# Recognition of a helical face of RusA by a minibinder

The surface covered here belongs to RusA, a prophage-encoded bacterial endonuclease that resolves Holliday junctions. It comprises one face of a helix, where hydrophobic side chains lie among polar and basic ones, and the loops beside it. The binder is a helical protein of 65 residues.

Target sequence: MNEVKIIIFDIPPSNNKYMGNSHSFHEYRVEKQKWEWLVRSAIKKRPNRPFKKAEVIIEYFFGDRKRRDPDNYSGKFLLDGLTKCGILEDDSFENIQLNLKGNYDKKNPRTEITVKEVN

Starting binder: QISLFYNMDYNRKNLKVLAEFVKEVLEDYDKKGEKSLYMKEFKSQGISVEDLRELFDYFEKLLSQ

The predicted pose of the binder on its target:
């Protein structure tokens, strides 16, 4: 198996949401755990071993047309989830190339992830 | 910790996916017992079979609304 595709019917919060002192670490931990489980639940079949080198493509389908910057949607919770679930060996620059895409779908907001093993 | 899931805000599509996943884990355990790889992974995180049964019932309750 050299490719994993998953669909999550939600979009992770902007990285900005957890900046500053106004949010508790409890809220961050809850969201991180939520996204780990969303990733885990969306995997239909795991590879026999985690991918050592991979291209990770994350495409967000936003439910509105508000401006969003890619650096606020870097996929931090998603990449951590993919690593913890045994899809990726690690999510460092040595392991992955990350491609972020934004799109619009009012009726079905979602996150689509494709992980392609690279040799 | 499993208790964090009771405070999360879920949309309905994700809740359905999560409920089906927990159901699949529980069914796998019902078949394989302690050989269930899914359940071994959860137990290593301090999550018991009973925790998952309660969580499944909670998700189903939310879905019935």
């Amino acid at each position: 198996m050299n490719e994993v595709k998953i669909i999550i019917f939600d979009i992770p919060p902007s990285n900005n949401k957890y900046m500053g002192n106004s949010h508790s670490f409890h809220e961050y931990r809850v969201e991180k755990q939520k996204w780990e489980w969303l990733v885990r639940s969306a995997i239909k079949k795991r590879p026999n071993r985690p991918f050592k080198k991979a291209e990770v493509i994350i495409e967000y389908f936003f439910g509105d047309r508000k401006r969003r910057d890619p650096d606020n949607y870097s996929g931090k919770f998603l990449l951590d989830g993919l690593t913890k679930c045994g899809i990726l060996e690690d999510d460092s620059f040595e392991n992955i190339q990350l491609n972020l895409k934004g799109n619009y779908d009012k009726k079905n907001p979602r996150t689509e992830i494709t992980v392609k093993e690279v040799n | 910790q499993i208790s964090l899931f009771y405070n999360m805000d879920y949309n309905r599509k994700n809740l359905k996916v999560l409920a089906e996943f927990v159901k699949e884990v529980l069914e796998d355990y019902d078949k394989k017992g302690e050989k269930s790889l899914y359940m071994k992974e959860f137990k290593s995180q301090g999550i018991s079979v009973e925790d998952l049964r309660e969580l499944f019932d909670y998700f189903e309750k939310l879905l019935s609304q």

All structures and outcomes below come from computational prediction, and real binding may differ. Each variant is made from and compared with the parent, the best design so far, which is replaced only when a variant ranks better.

## Along the target helix

The first edit, L55Q, puts an amide in binder helix 4, where Leu55 rests against the target's Trp37. The variant ranks worse. It cannot be placed reliably on the target, but glutamine is plausibly a poorer neighbour than leucine for a broad indole ring.

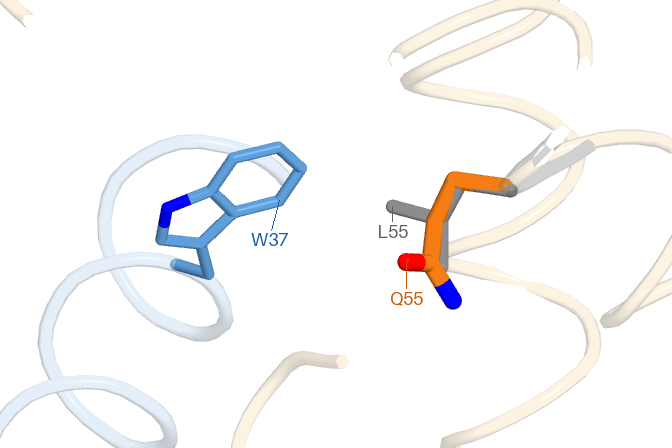
L55Q overlaid on the parent's pose near Trp37, with the old side chain gray, the new one orange and target residues blue. Each close-up shows one of several predicted models, with close polar atoms joined by dashes; some don't hold up in repeat predictions, and the text doesn't count them.

I2L/L4F alters helix 1, where Ile2 has no lasting target contact and Leu4 touches the target's Val30. The pair is predicted to boost binding greatly and becomes the parent. Leu2 now reaches target Trp37, while Phe4 spans Val30, Gln33 and Trp37. Elsewhere, binder Phe42 gains target Arg40 and binder Met8 leaves Gln33. Fuller burial of the indole may explain the gain, though neither edit is isolated.

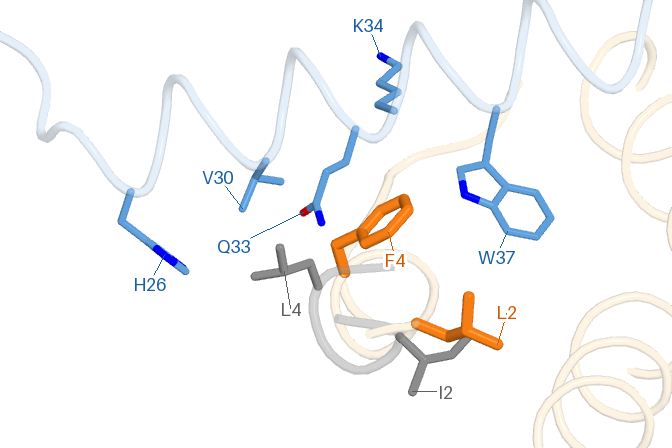
I2L/L4F beside target His26, Val30, Gln33, Lys34 and Trp37.

In L2I/E41Y, the edits replace Leu2, on target Trp37, and helix 3's Glu41, which only grazes target Arg46 and Lys84. This combination is expected to hurt. Tyr41 hydrogen-bonds to target Glu36 and Arg40, and Ile2 still meets Trp37, but binder Phe4 loses that ring. The new polar contacts may not repay the disturbed packing.

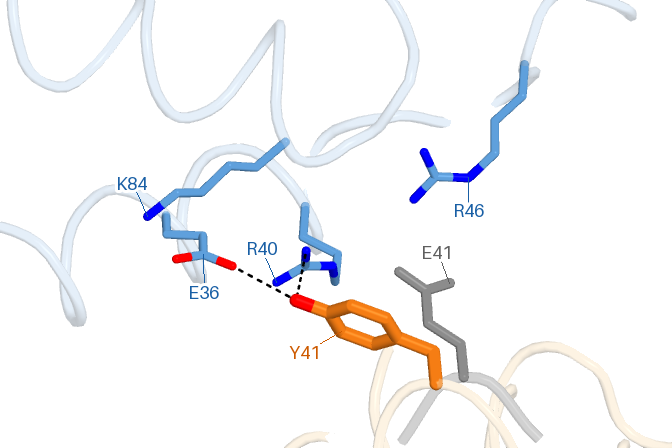
E41Y among target Glu36, Arg40, Arg46 and Lys84.

## The middle of the interface and its flanks

F5V/L18W shrinks Phe5, a helix 1 contact of target Trp37, and enlarges Leu18, which lies in helix 2 against target Trp37 and Leu38. It ranks far worse, and no dependable bound arrangement emerges. Valine could leave a gap, tryptophan could crowd its neighbours, or both.

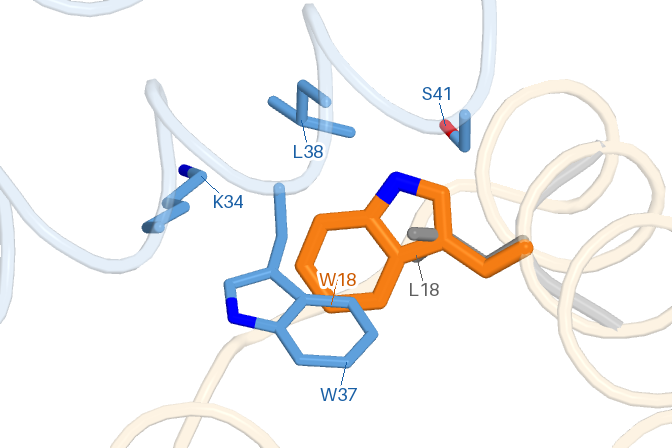
L18W overlaid on the parent's pose, with target Lys34, Trp37, Leu38 and Ser41.

Leu18 changes again in K13L/L18F, along with Lys13 of the same helix, which leans on target Phe9 and hydrogen-bonds to Asn108. Binding is predicted to be severely impaired. The geometry is uncertain, but leucine cannot supply lysine's side-chain hydrogen bond, and a ring may fit position 18 poorly.

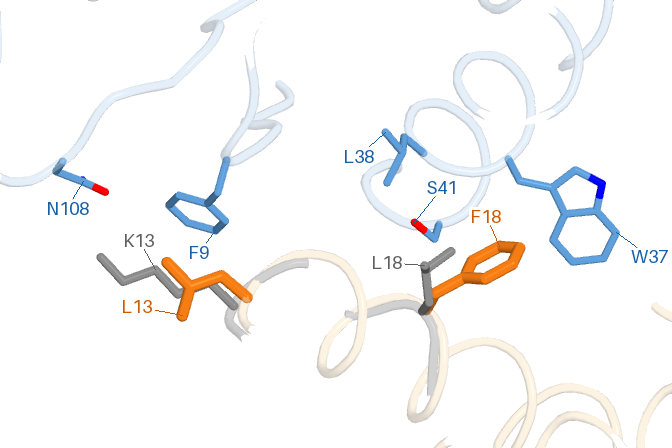
K13L/L18F overlaid on the parent's pose, with target Phe9, Trp37, Leu38 and Asn108.

Y38W/F42Q replaces two aromatics in helix 3: Tyr38, which lies against target Arg46 and hydrogen-bonds to it, and Phe42, which covers target Trp37 and Arg40. The variant ranks far worse. Trp38 finds no steady partner and Gln42 merely brushes Trp37, so lost packing on this flank is a likely cause.

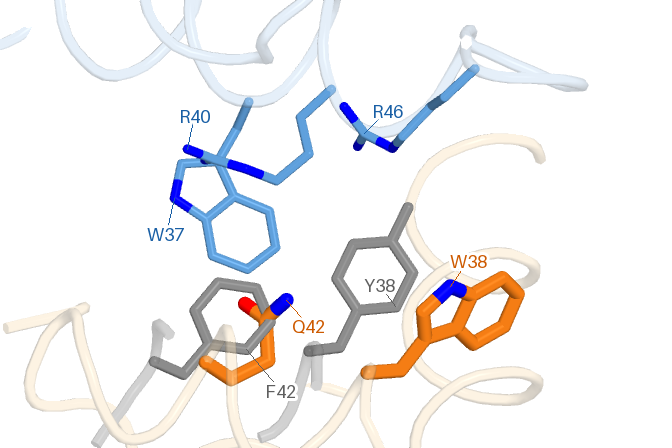
Y38W/F42Q with target Trp37, Arg40 and Arg46.

F4L/Y38K removes the Phe4 ring from target Val30, Gln33 and Trp37, and the Tyr38 ring from Arg46. Together the edits are predicted to be highly damaging. Leu4 keeps only Gln33, and Lys38 makes no persistent contact. Thinning both flanks at once may be more than this parent can absorb.

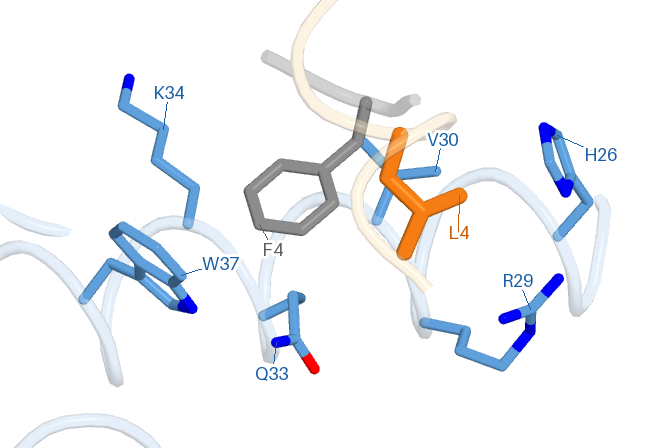
F4L beside target His26, Arg29, Val30, Gln33, Lys34 and Trp37.

The single edit L18N sets a polar side chain of similar size where leucine meets target Trp37 and Leu38. Predicted binding diminishes sharply, and the binder's placement becomes uncertain. An amide buried here would probably give up water without finding replacement hydrogen bonds.

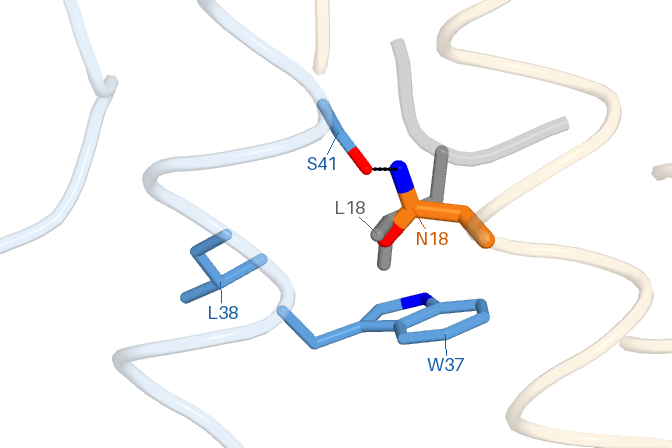
L18N with target Trp37, Leu38 and Ser41.

N11F/F21Y changes loop residue Asn11, hydrogen-bonded to the backbone of target Phe9, and helix 2's Phe21, seated on target Trp37, Arg40 and Ser41. It ranks far worse and yields no trustworthy pose. Phenylalanine cannot replace the amide's bond, and the added hydroxyl may be hard to bury; either could be responsible.

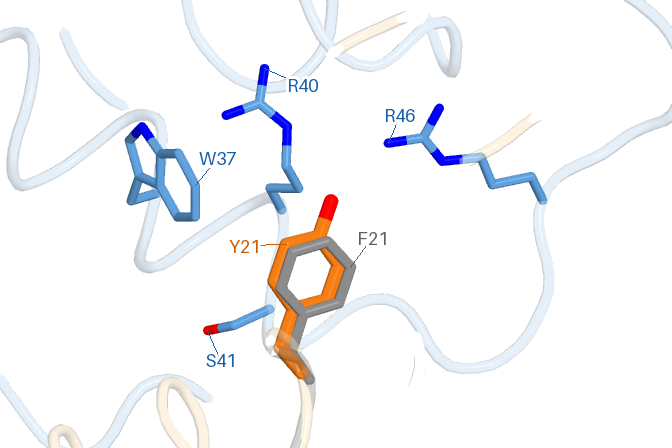
F21Y overlaid on the parent's pose, with target Trp37, Arg40, Ser41 and Arg46.

With F4E/F21A, two rings bordering target Trp37 give way to an acid and a methyl group. This is expected to hurt badly. The binder shifts, and Glu4 lies near the like charge of target Glu27. Ala21 still touches Trp37, but binder Leu2 loses it and binder Asn14 lets go of target Phe9. Repulsion and lost bulk may both contribute.

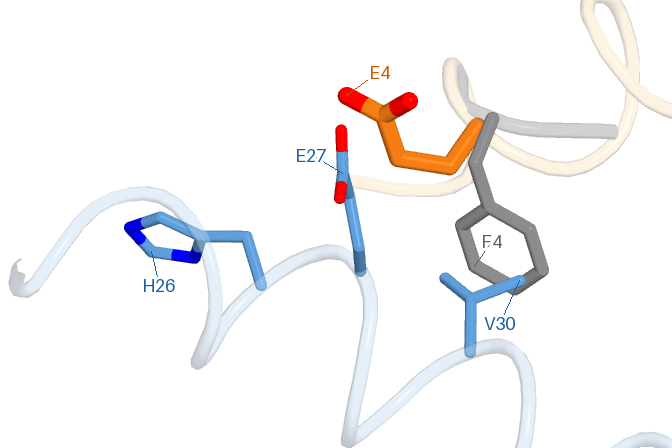
F4E near target His26, Glu27 and Val30, with the parent overlaid on the variant's pose.

E41D/I47T shortens two marginal contacts, Glu41 near target Arg46 and Lys84 and loop residue Ile47 near Trp37. The result ranks far worse. Asp41 skims target Arg40, Thr47 has no stable contact, and binder Phe42 loses Arg40. These small changes do not fully explain so large a drop.

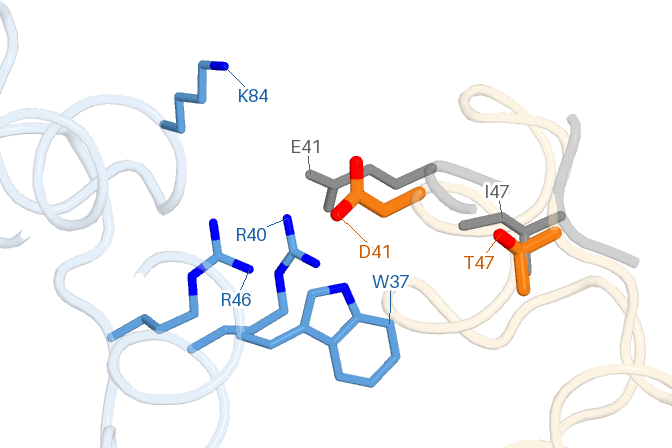
E41D/I47T with target Trp37, Arg40, Arg46 and Lys84.

## Around the target's Trp37

F42K/L52A places a charge where Phe42 covers target Trp37 and Arg40, and trims helix 4's Leu52, which scarcely reaches Trp37. The edits are predicted to impair binding heavily. No reliable complex results; lysine may be repelled by the nearby arginines, and alanine may loosen the binder's own core.

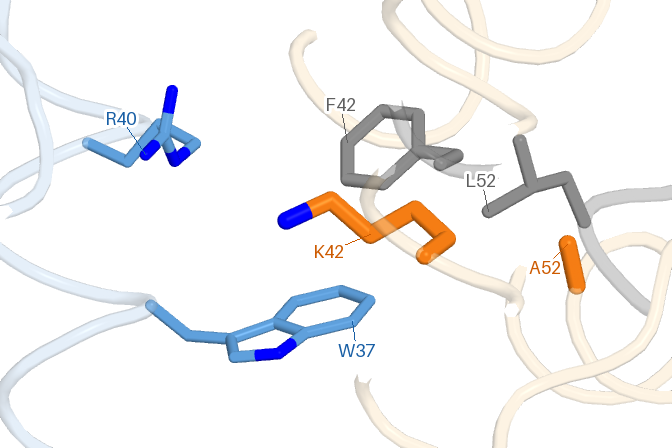
F42K/L52A with target Trp37 and Arg40.

F5L exchanges an aromatic contact with target Trp37 for an aliphatic one. The edit is predicted to be advantageous and is carried forward. Leu5 keeps the contact, and binder Leu55 now settles against the indole too. A somewhat smaller hydrophobic side chain seems to let its neighbours close in.

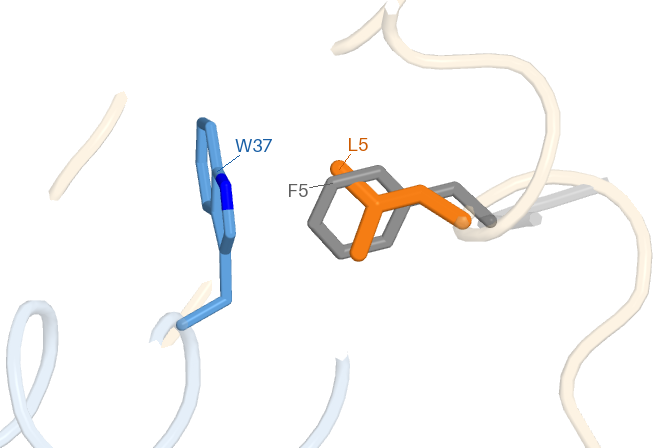
F5L beside target Trp37.

F42I makes a similar exchange in helix 3, where Phe42 touches target Trp37 and Arg40. It ranks worse. Ile42 holds Trp37 but not Arg40, while binder Tyr38 and Leu55 lose their packing against Arg46 and Trp37, respectively. The flat ring probably bridges a span that the shorter, branched isoleucine cannot.

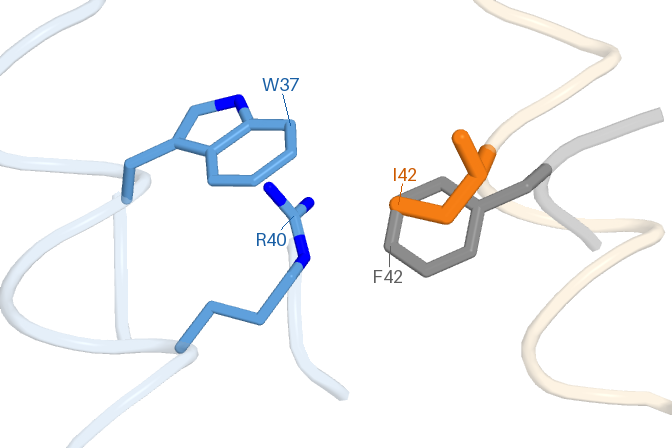
F42I beside target Trp37 and Arg40.

## The edges of the site

K13W/V17L enlarges two helix 2 residues: Lys13, which engages target Phe9 and Asn108, and Val17, which sits on target Ser41. The pair is predicted to diminish binding greatly. Both new side chains touch Phe9, and Leu17 reaches target Ala42, but the Asn108 bond and Val17's Ser41 contact are gone. Target Arg46 also loses binder Tyr38 and a salt bridge to binder Glu41, suggesting that bulk here unsettles the opposite edge.

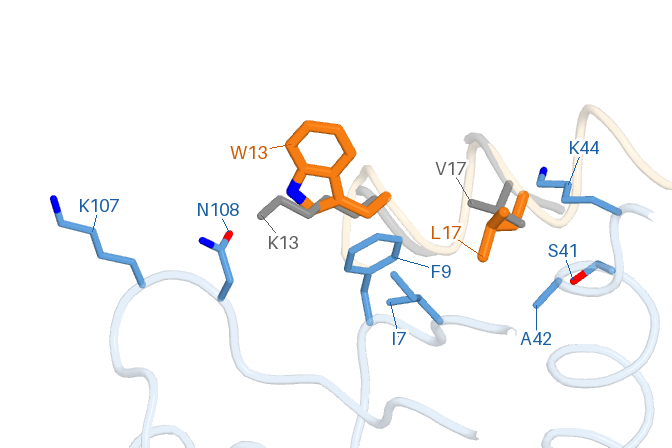
K13W/V17L with target Phe9, Ser41, Ala42, Asn108 and their neighbours.

F4L/M8G reduces Phe4, which in this parent contacts target Gln33, Lys34 and Trp37, and loop residue Met8, which lies along Lys34. The variant ranks far better and becomes the parent. Leu4 nestles among target Arg29, Val30 and Gln33, while Gly8 hardly meets Val30. Binder residues Gln1, Leu4 and Leu5 all gain backbone hydrogen bonds with Gln33.

Less bulk, perhaps aided by glycine's flexibility, may let helix 1 sit closer. F4L also appeared in a far worse variant of an earlier parent, so its value probably depends on the surrounding residues.

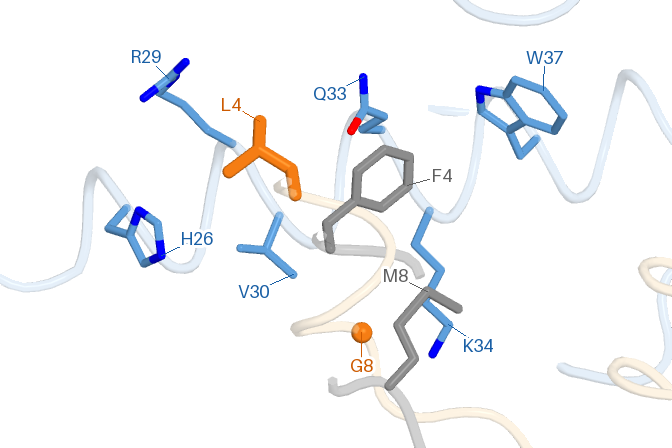
F4L/M8G with target His26, Arg29, Val30, Gln33, Lys34 and Trp37.

L4Y returns a ring to the position where Leu4 meets target Arg29, Val30 and Gln33. The edit is expected to hurt. Tyr4 retains all three and adds target His26, but loses its backbone hydrogen bond with Gln33. A close fit appears to matter more here than a wider reach.

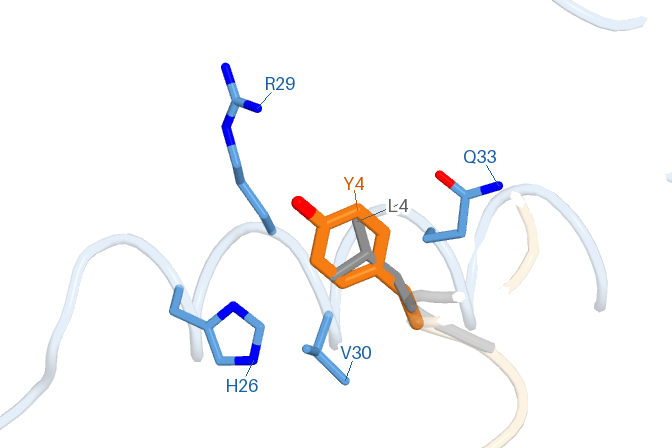
L4Y beside target His26, Arg29, Val30 and Gln33.

Y38K/F42L substitutes Tyr38, resting on target Arg46, and Phe42, spanning target Trp37 and Arg40. It ranks far worse, with no convincing placement of the binder. Losing the ring at position 42 is a plausible cause, in line with F42I, although this pair does not separate the edits.

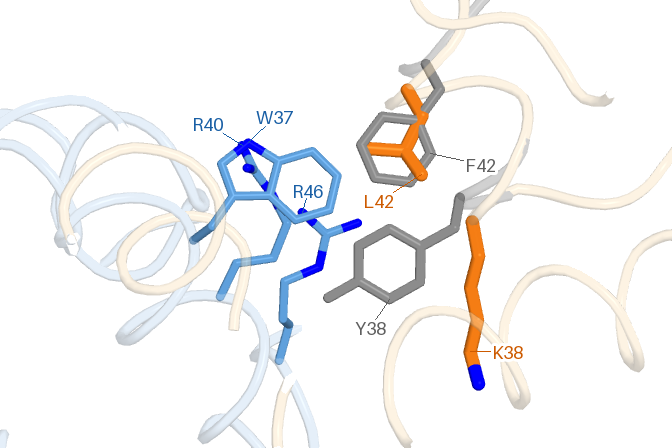
Y38K/F42L overlaid on the parent's pose, with target Trp37, Arg40 and Arg46.

D30E/Y38K again takes Tyr38 from target Arg46, and lengthens Asp30, a helix 2 residue without a regular target contact. The edits are predicted to be tolerated, ranking about level with the parent, which is kept. Neither new residue engages the target steadily. The tyrosine thus seems dispensable in this parent, pointing to F42L as the main liability in the preceding variant.

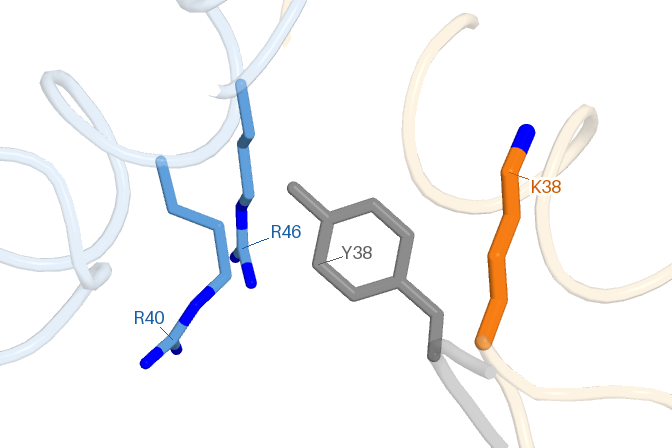
Y38K with target Arg40 and Arg46.

## The interface as a whole

The best design carries I2L, F5L and M8G, with position 4 back at its starting leucine. It ranks far better than the start, and its interface is predicted with confidence.

Final binder: QLSLLYNGDYNRKNLKVLAEFVKEVLEDYDKKGEKSLYMKEFKSQGISVEDLRELFDYFEKLLSQ

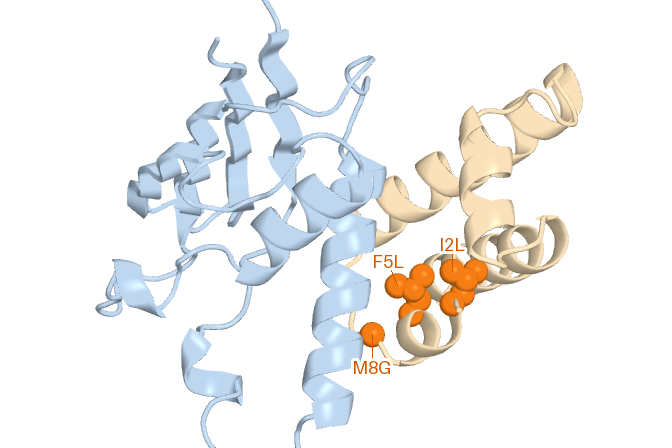
The final complex, with the target pale blue, the binder pale orange and side chains that differ from the start as orange spheres.

The predictions favor a close-fitting hydrophobic collar around the target's Trp37, built from binder leucines at 2, 5, 18 and 55 and phenylalanines at 21 and 42, whose rings also reach target Arg40. Single edits support leucine at 5, 18 and 55 and phenylalanine at 42; the case for positions 2 and 21 rests on paired edits.

Around that collar, they favor compact Leu4 together with Gly8, a combination in which the binder's first residues hydrogen-bond to target Gln33. The best design also keeps polar Asn11 and Asn14 on the backbone of target Phe9, Lys13 on target Asn108, and acidic Glu41 opposite target Arg46. Position 38 appears more permissive, at least in the final setting.

The predictions argue against polar or charged residues in the collar, loss of the ring at 42, and tyrosine at 4 once Gly8 is present. Less directly, they discourage rings at 18, added bulk at 13 and 17 together, and an acid facing target Glu27.